# Shaping a helical minibinder against ribonuclease VapC

The target is ribonuclease VapC from Burkholderiales, a member of a family of bacterial toxins that cleave RNA. The binding site is mostly helical, with a hydrophobic patch set between acidic and basic surfaces.

Target sequence: MKLLFDSSAIAKRYKRESGHDAVERLLMGADTVVLAAHCKVEIASCLSREVHDHSIDMDQYAYAMGEVAQDFVDFEVRPISPEIEALALAVMAQNRLRAMDALHIGTAQVARVDLFVTADRKQALAAQAAGLKTELIEA

Starting minibinder, 67 residues: SEEIRQKKLRLLERIKNRNLRFKKEAGKAFEAAKKAGDKAGMKKQADHMKSSEQLAKELAEIYKKVA

Structure prediction before any mutation:
């Protein structure tokens, strides 16, 4: 089973919050995990905001990013290709999405994933409209 | 393939280790909430520990299938 997680979903691995266990269960059943090229940076953006908000300190941030680096060794990270760009443009033409959100869907389409995983309802609806089987992680 | 199996085993090990760490952290947070008289915090952390225990059981079953 080949899965793509967008950043809203995969970031839950590195935080004790609602949806964490659901994401881990999906990973336990996966054979291949595909991520978009910008996914790691988006995870870092999420965690760095928590540092600035004083929800975590810099040592906790560094520890989590070390775990991210280890996890990403075995993930299939896809570079942004002209085909991914074209598919993301098509997705944005049909759905009100930010460019970075549409690139996750375009990546999933090129990779021909069996399941698209997101924690964002608008993202899930757009992925479904693009023909992807979709799992929404409920908060 | 053996490469896919090895990647799977590494993924499962990282899930196991993260789950154990989160359970330990929940235990510490439970005791802090107890000292503070925080009933909502105690329940939240007890629920986290229970969820981690269930995940560990499910993980053990998957290890049997992969090994």
């Amino acid at each position: 089973m080949k899965l793509l997680f967008d950043s809203s979903a995969i970031a839950k691995r590195y935080k004790r919050e609602s949806g964490h266990d659901a994401v881990e269960r999906l990973l336990m059943g996966a054979d291949t995990v595909v991520l978009a090229a910008h996914c790691k940076v988006e995870i870092a953006s999420c965690l760095s905001r928590e540092v600035h908000d004083h929800s975590i300190d810099m040592d906790q941030y560094a520890y989590a990013m070390g775990e991210v680096a280890q996890d990403f060794v075995d993930f299939e990270v896809r570079p942004i290709s002209p085909e991914i760009e074209a598919l993301a443009l098509a997705v944005m033409a049909q759905n009100r999405l930010r460019a970075m959100d549409a690139l996750h869907i375009g990546t999933a389409q090129v990779a021909r994933v069996d399941l698209f995983v997101t924690a964002d309802r608008k993202q899930a609806l757009a992925a479904q409209a693009a023909g992807l089987k979709t799992e929404l992680i409920e908060a | 393939s053996e490469e896919i199996r090895q990647k799977k085993l590494r993924l499962l090990e990282r899930i196991k280790n993260r789950n154990l760490r989160f359970k330990k952290e929940a235990g510490k947070a439970f005791e802090a909430a107890k000292k503070a008289g925080d009933k909502a915090g105690m329940k939240k952390q007890a629920d986290h520990m229970k969820s981690s225990e269930q995940l560990a059981k499910e993980l053990a079953e998957i290890y049997k299938k992969v090994a």

The target's Leu27 and Met28 form the hydrophobic patch. Its Glu67, Asp71 and Asp74 make an acidic stripe along one helix, while Arg13, Lys15 and Arg16 make a basic edge. Binder helix 1 reaches all three regions, and helix 2 runs from the basic edge to Met28.

All structures and changes in binding described here are computed from modelled interfaces, and none is measured. Each step alters the parent, meaning the best design so far, and is compared with it.

## Helix 2 beside the target's Asp21 and Met28

Step 1 introduces S51H in helix 2, and predicted affinity falls. The binder's Ser51 only grazes target Asp21, and the larger histidine does little more, brushing Asp21 and Arg25. Nearby, binder His48 loses its backbone hydrogen bond to target Arg16. The ring may disturb its surroundings without making a firm contact in return. Serine stays.

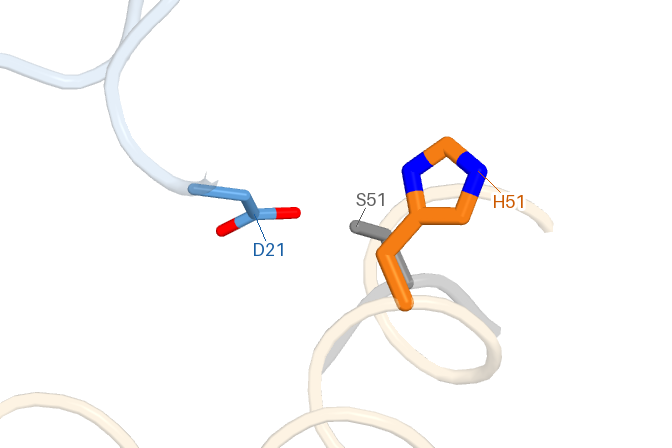
S51H beside target Asp21, with the old side chain in gray, the new one in orange and the target in blue. These views use one predicted model apiece and draw its polar contacts as dashes; a bond that most other predictions lack is treated as absent in the text.

Step 2 makes L55A, which is predicted to bind worse. In the parent, Leu55 of helix 2 rests against target Glu24, Arg25 and Met28, whereas alanine keeps no steady contact. Binder Ile15 also parts from Glu24. Even charged side chains have nonpolar stems that a leucine can cover, and a lone methyl group is probably too short to do so. The parent keeps Leu55.

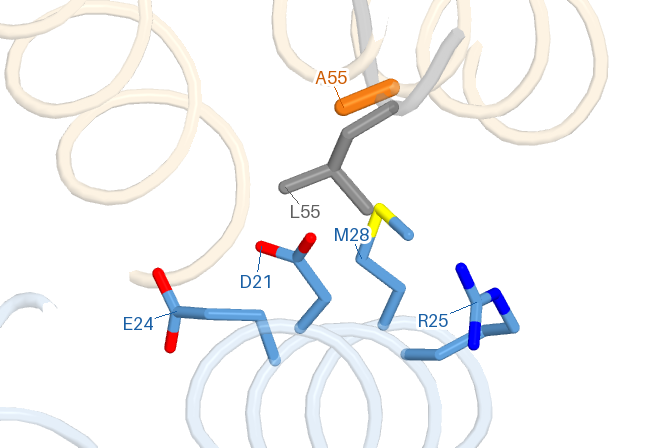
L55A with target Asp21, Glu24, Arg25 and Met28.

## Helix 1 across the charged surfaces

With R14G/F22G in step 3, predicted binding is reduced. Binder Arg14 forms salt bridges with target Asp71 and Asp74, and Phe22 lies against target Lys15, Arg16 and His20. The glycines give up all of these contacts, and their flexibility may also loosen helix 1. The loss cannot be assigned to either substitution alone, and neither is kept.

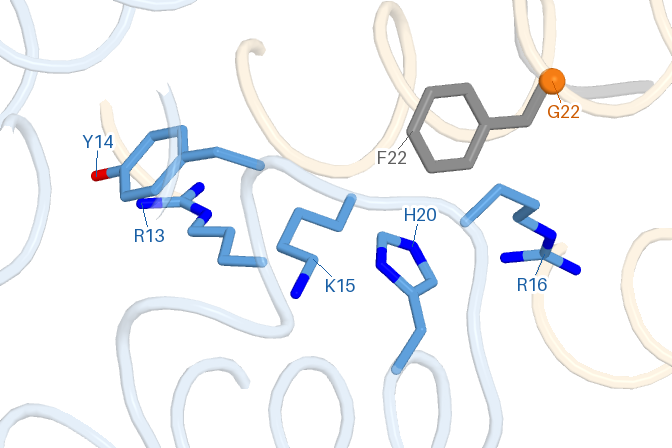
F22G with target Arg13, Tyr14, Lys15, Arg16 and His20.

Step 4 combines K8L/R18M, and predicted affinity falls sharply. The parent's Lys8 donates hydrogen bonds to the target backbone at Leu27, Met28 and Ala30. Its Arg18 pairs with target Glu24, Glu67 and Asp71, while lying close to the like charge of Arg13. Neither hydrophobic replacement can supply those polar interactions. The variant cannot be placed reliably on the target, however, so there are no new contacts to explain the result. It is discarded.

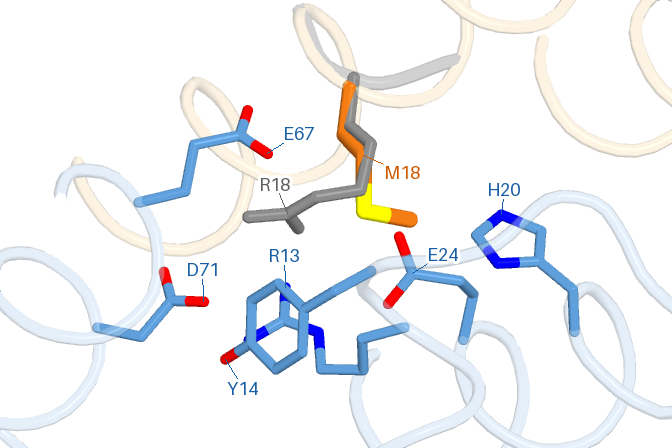
R18M, laid onto the parent's pose, with target Arg13, Tyr14, His20, Glu24, Glu67 and Asp71.

## The polar flanks of helix 2

In step 5, E58Y leaves predicted binding essentially unchanged. Binder Glu58 makes a salt bridge with target Arg25, while tyrosine leans on both Arg25 and Met28. The added nonpolar contact plausibly offsets the lost charge pair. A tie does not displace the parent, so Glu58 remains.

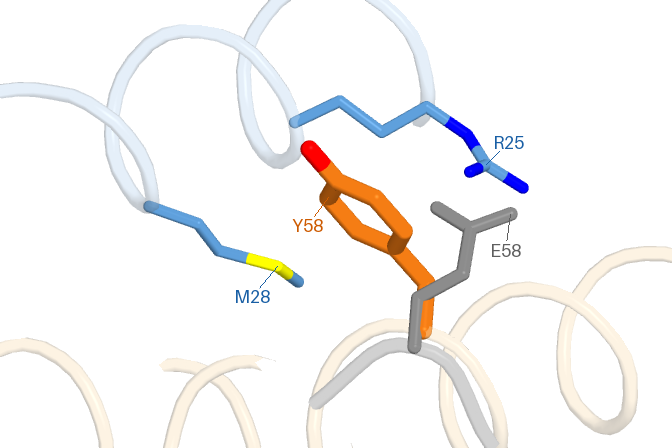
E58Y with target Arg25 and Met28.

The S52L variant of step 6 is predicted to bind about as well as the parent. Binder Ser52 forms a hydrogen bond with target Arg16, which leucine cannot do, and the new side chain only skims target His20 and Asp21. Arg16 instead pairs with binder Glu25 and Gln45, an exchange of partners that may make up for the loss. Ser52 is retained.

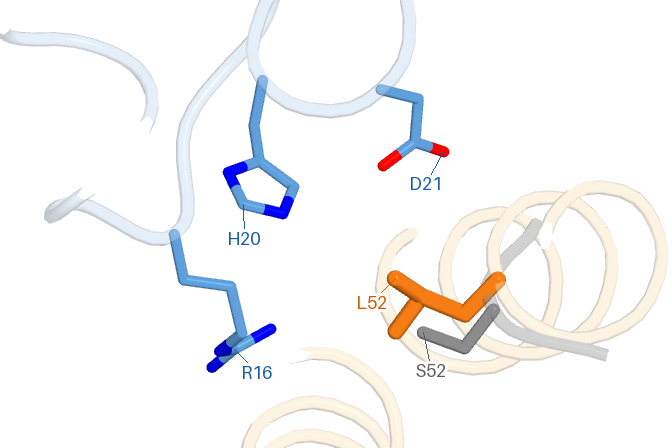
S52L with target Arg16, His20 and Asp21.

## Helix 1 at the basic edge

Step 7 makes R18S, and predicted affinity rises. Binder Arg18 has salt bridges to target Glu24, Glu67 and Asp71, but it also holds a positive charge beside target Arg13. Serine gives up the bridges and forms a hydrogen bond with Arg13 itself. A small polar group seems to suit this mixed environment better than a long cation. Removing the charge may not be the whole explanation, since methionine also removes it in step 4, although K8L clouds that comparison. The R18S design becomes the parent.

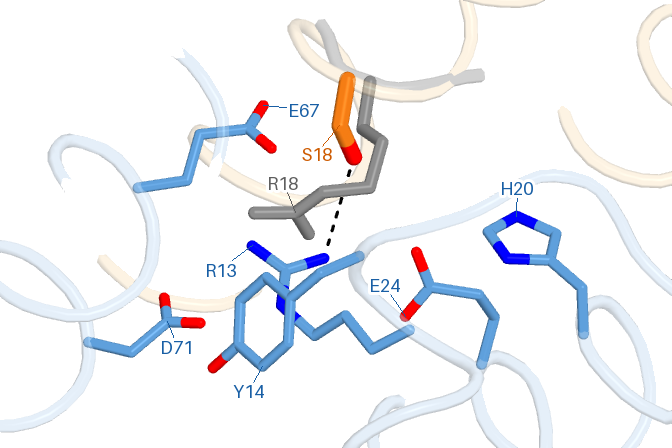
R18S with target Arg13, Tyr14, His20, Glu24, Glu67 and Asp71.

After F22R in step 8, predicted affinity holds about level. Like phenylalanine, the binder's new arginine lies against target Arg16 and His20, and it adds hydrogen bonds to His20 and the backbone of Arg13 and Lys15. It also brings positive charge close to Arg16, and binder Ser18 and His48 lose their contacts with Arg13 and Arg16, respectively. Gains and losses appear to cancel, and Phe22 stays.

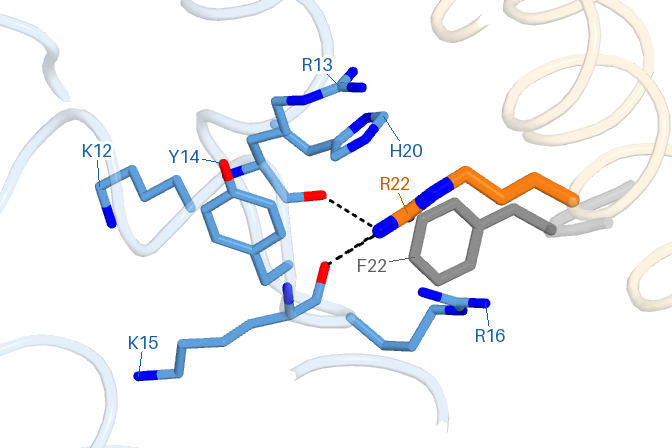
F22R with target Lys12 through Arg16 and His20.

## The acidic stripe and the surroundings of Met28

Step 9 pairs R14E/L59W, one substitution in each helix, and the variant is predicted to bind much worse. Binder Glu14 still touches target Gln70, but it loses arginine's salt bridges to Asp71 and Asp74 and presents an acid to an acidic surface. Where binder Leu59 meets only target Met28, tryptophan also reaches Glu24 and Arg25, with a hydrogen bond to Glu24. Charge repulsion, a bulky ring shifting the fit, or both could be responsible. Neither substitution is carried forward.

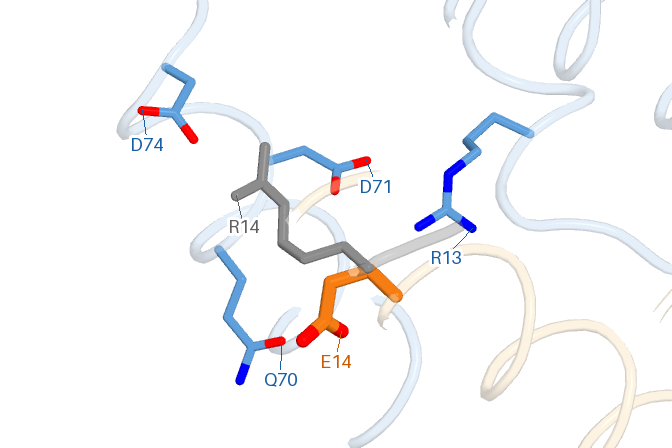
R14E with target Arg13, Gln70, Asp71 and Asp74.

Predicted binding is about the same with K8V in step 10. In this parent, Lys8 forms hydrogen bonds with the backbone of target Met28 and Ala30, whereas valine rests against the neighbouring Asp31. Those bonds thus seem dispensable, perhaps because water can satisfy the same backbone groups. The parent continues with lysine.

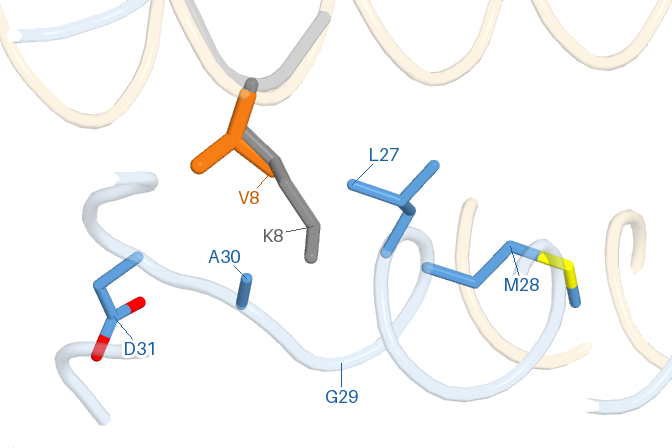
K8V with target Leu27 through Asp31.

Step 11 places R10P in helix 1, and predicted affinity falls steeply. The salt bridge from binder Arg10 to target Asp74 disappears, leaving only a glancing contact. Binder Lys7, Leu11 and Arg21 also lose contacts with target Asp74, Leu27 and Glu67, respectively. Proline lacks the amide hydrogen that a helix needs, and losses spread this widely suggest a distorted backbone. The variant is dropped.

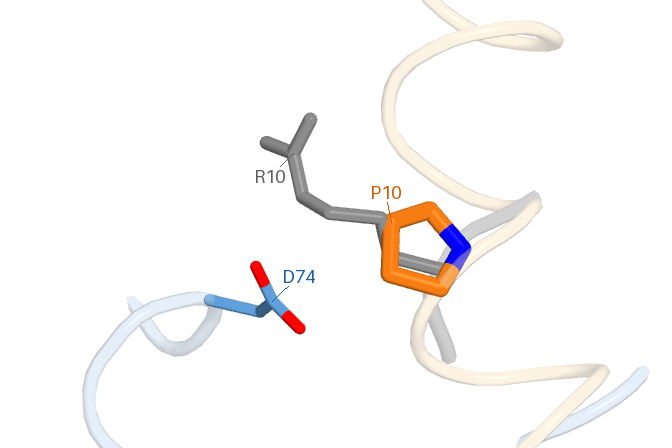
R10P with target Asp74.

In step 12, R21W/A59 is produced by the substitutions R21W/L59A, and predicted binding is improved. Binder Arg21 lies on target Tyr63 and pairs with Glu67, while tryptophan spreads its ring over Tyr63 and Gln60. Glu67 now pairs with binder Arg14, which releases Asp74, and binder Lys8 trades its bonds to the target backbone for a salt bridge with Asp31. In helix 2, Ala59 still touches target Met28, as leucine does. The gain could come from aromatic packing, an easier fit at Met28 or the rearranged charge pairs. Both substitutions pass into the new parent.

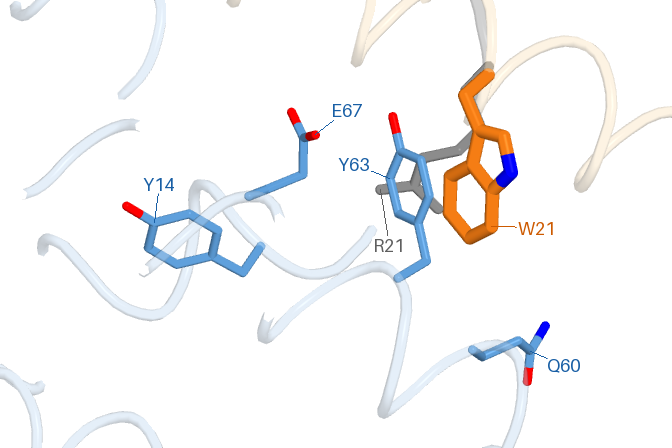
R21W with target Tyr14, Gln60, Tyr63 and Glu67.

## Helix 2 over the hydrophobic patch

Step 13 makes L55V, with no clear change in predicted affinity. Binder Leu55 now covers target Asp21, Glu24, Arg25 and Met28, and the shorter valine keeps Asp21 and Glu24. Set beside the alanine of step 2, which has no steady contact, this suggests that partial coverage is enough. Leucine remains in the parent.

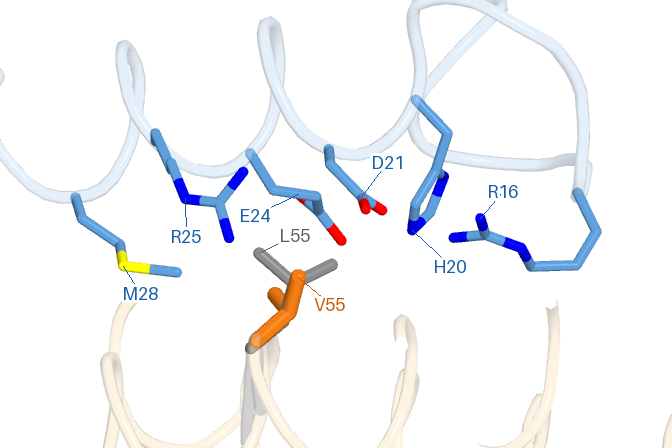
L55V with target Asp21, Glu24, Arg25 and Met28.

With L55R/A59W in step 14, predicted binding is greatly reduced. Binder Arg55 gains salt bridges to target Asp21 and Glu24, but it abandons leucine's packing against Arg25 and Met28 and approaches the positive Arg16. Binder Trp59 keeps alanine's contact with Met28 and adds a hydrogen bond to Glu24, while Arg14 on helix 1 loses target Glu67. Trp59 also features in the large loss of step 9, which casts suspicion on its bulk, though neither step isolates it. The parent stands.

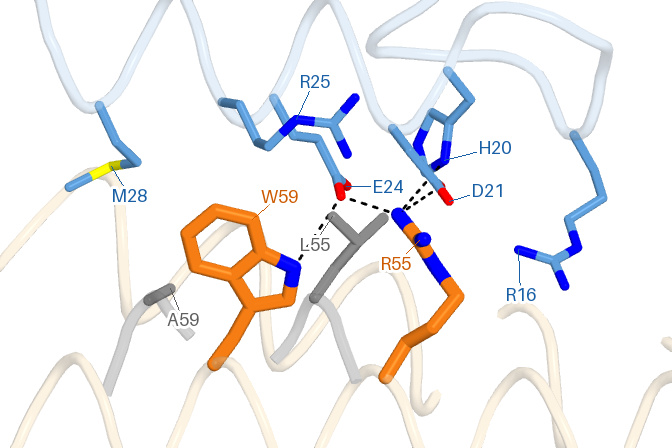
L55R/A59W with target Arg16, His20, Asp21, Glu24, Arg25 and Met28.

Step 15 joins I4V/L55P, and this design is predicted to bind worse. Binder Val4 touches target Asp31 just as isoleucine does. Pro55, by contrast, makes only faint contact with target Asp21 and Met28 and may bend helix 2. Proline is the likelier cause, although the substitutions are not tested separately. Both are set aside.

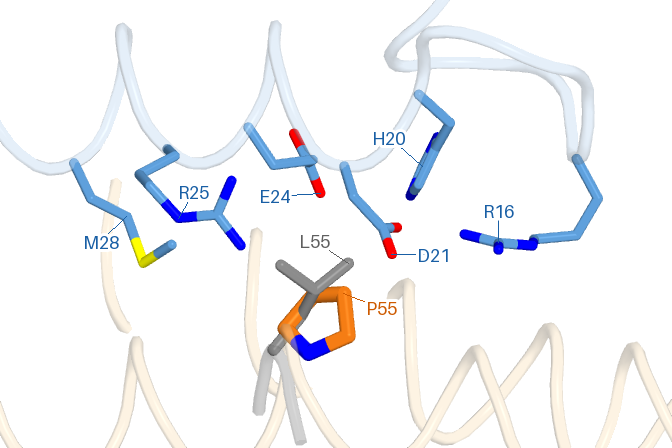
L55P with target Asp21, Glu24, Arg25 and Met28.

## Helix 1 facing the target's Gln70 and Asp74

For R10K/R14Y in step 16, predicted binding is effectively unchanged. Binder Lys10 preserves arginine's salt bridge to target Asp74. Tyr14 keeps the packing against target Gln70 but gives up the salt bridges to Glu67 and Asp71. It also removes a positive charge from beside target Arg13, which may compensate. The parent is retained.

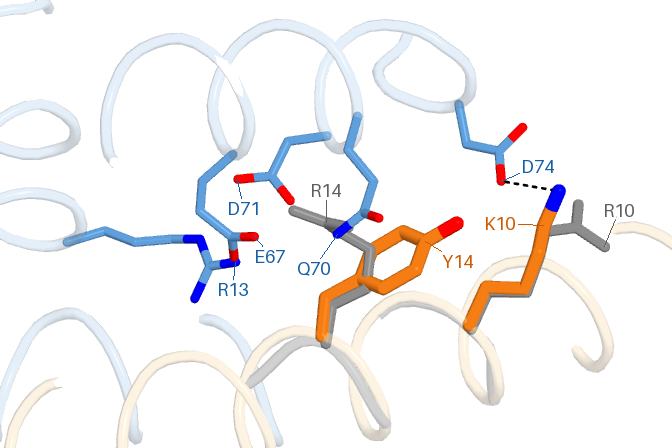
R10K/R14Y with target Arg13, Glu67, Gln70, Asp71 and Asp74.

## The whole interface

The best design is the one from step 12. It carries R18S/R21W/L59A and is predicted to bind far better than the starting minibinder, with a confidently modelled interface.

Final sequence: SEEIRQKKLRLLERIKNSNLWFKKEAGKAFEAAKKAGDKAGMKKQADHMKSSEQLAKEAAEIYKKVA

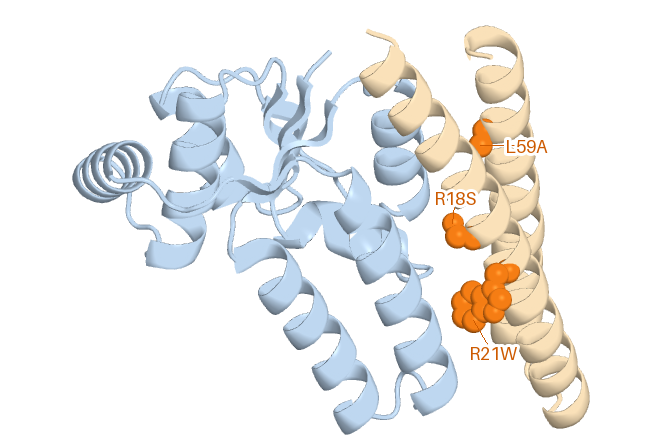
The final complex, with the target in pale blue, the binder in pale orange and the side chains of R18S/R21W/L59A as orange spheres.

The predictions favor a binder that covers the target's Leu27 and Met28 patch with nonpolar side chains, here Leu11, Leu12, Ile15, Leu55, Ala59 and Ile62. Binder position 55 does best with a medium aliphatic residue such as leucine or valine, while alanine suffices at 59.

Around that patch, they favor a small polar residue at binder position 18, facing target Arg13, and a large one at 22, either phenylalanine or arginine, against Arg16 and His20. Tryptophan at 21 suits target Gln60 and Tyr63, at least in company with Ala59. Along the acidic stripe, arginine or lysine at binder position 10 pairs with Asp74, and position 14 accepts arginine or, alongside Lys10, tyrosine. Binder positions 8, 52 and 58 show some latitude.

The predictions argue against proline in either helix, histidine at 51 and alanine at 55. On the less certain evidence of paired substitutions, they also discourage glycines at 14 and 22, Leu8 together with Met18, an acid at 14, arginine at 55 and tryptophan at 59.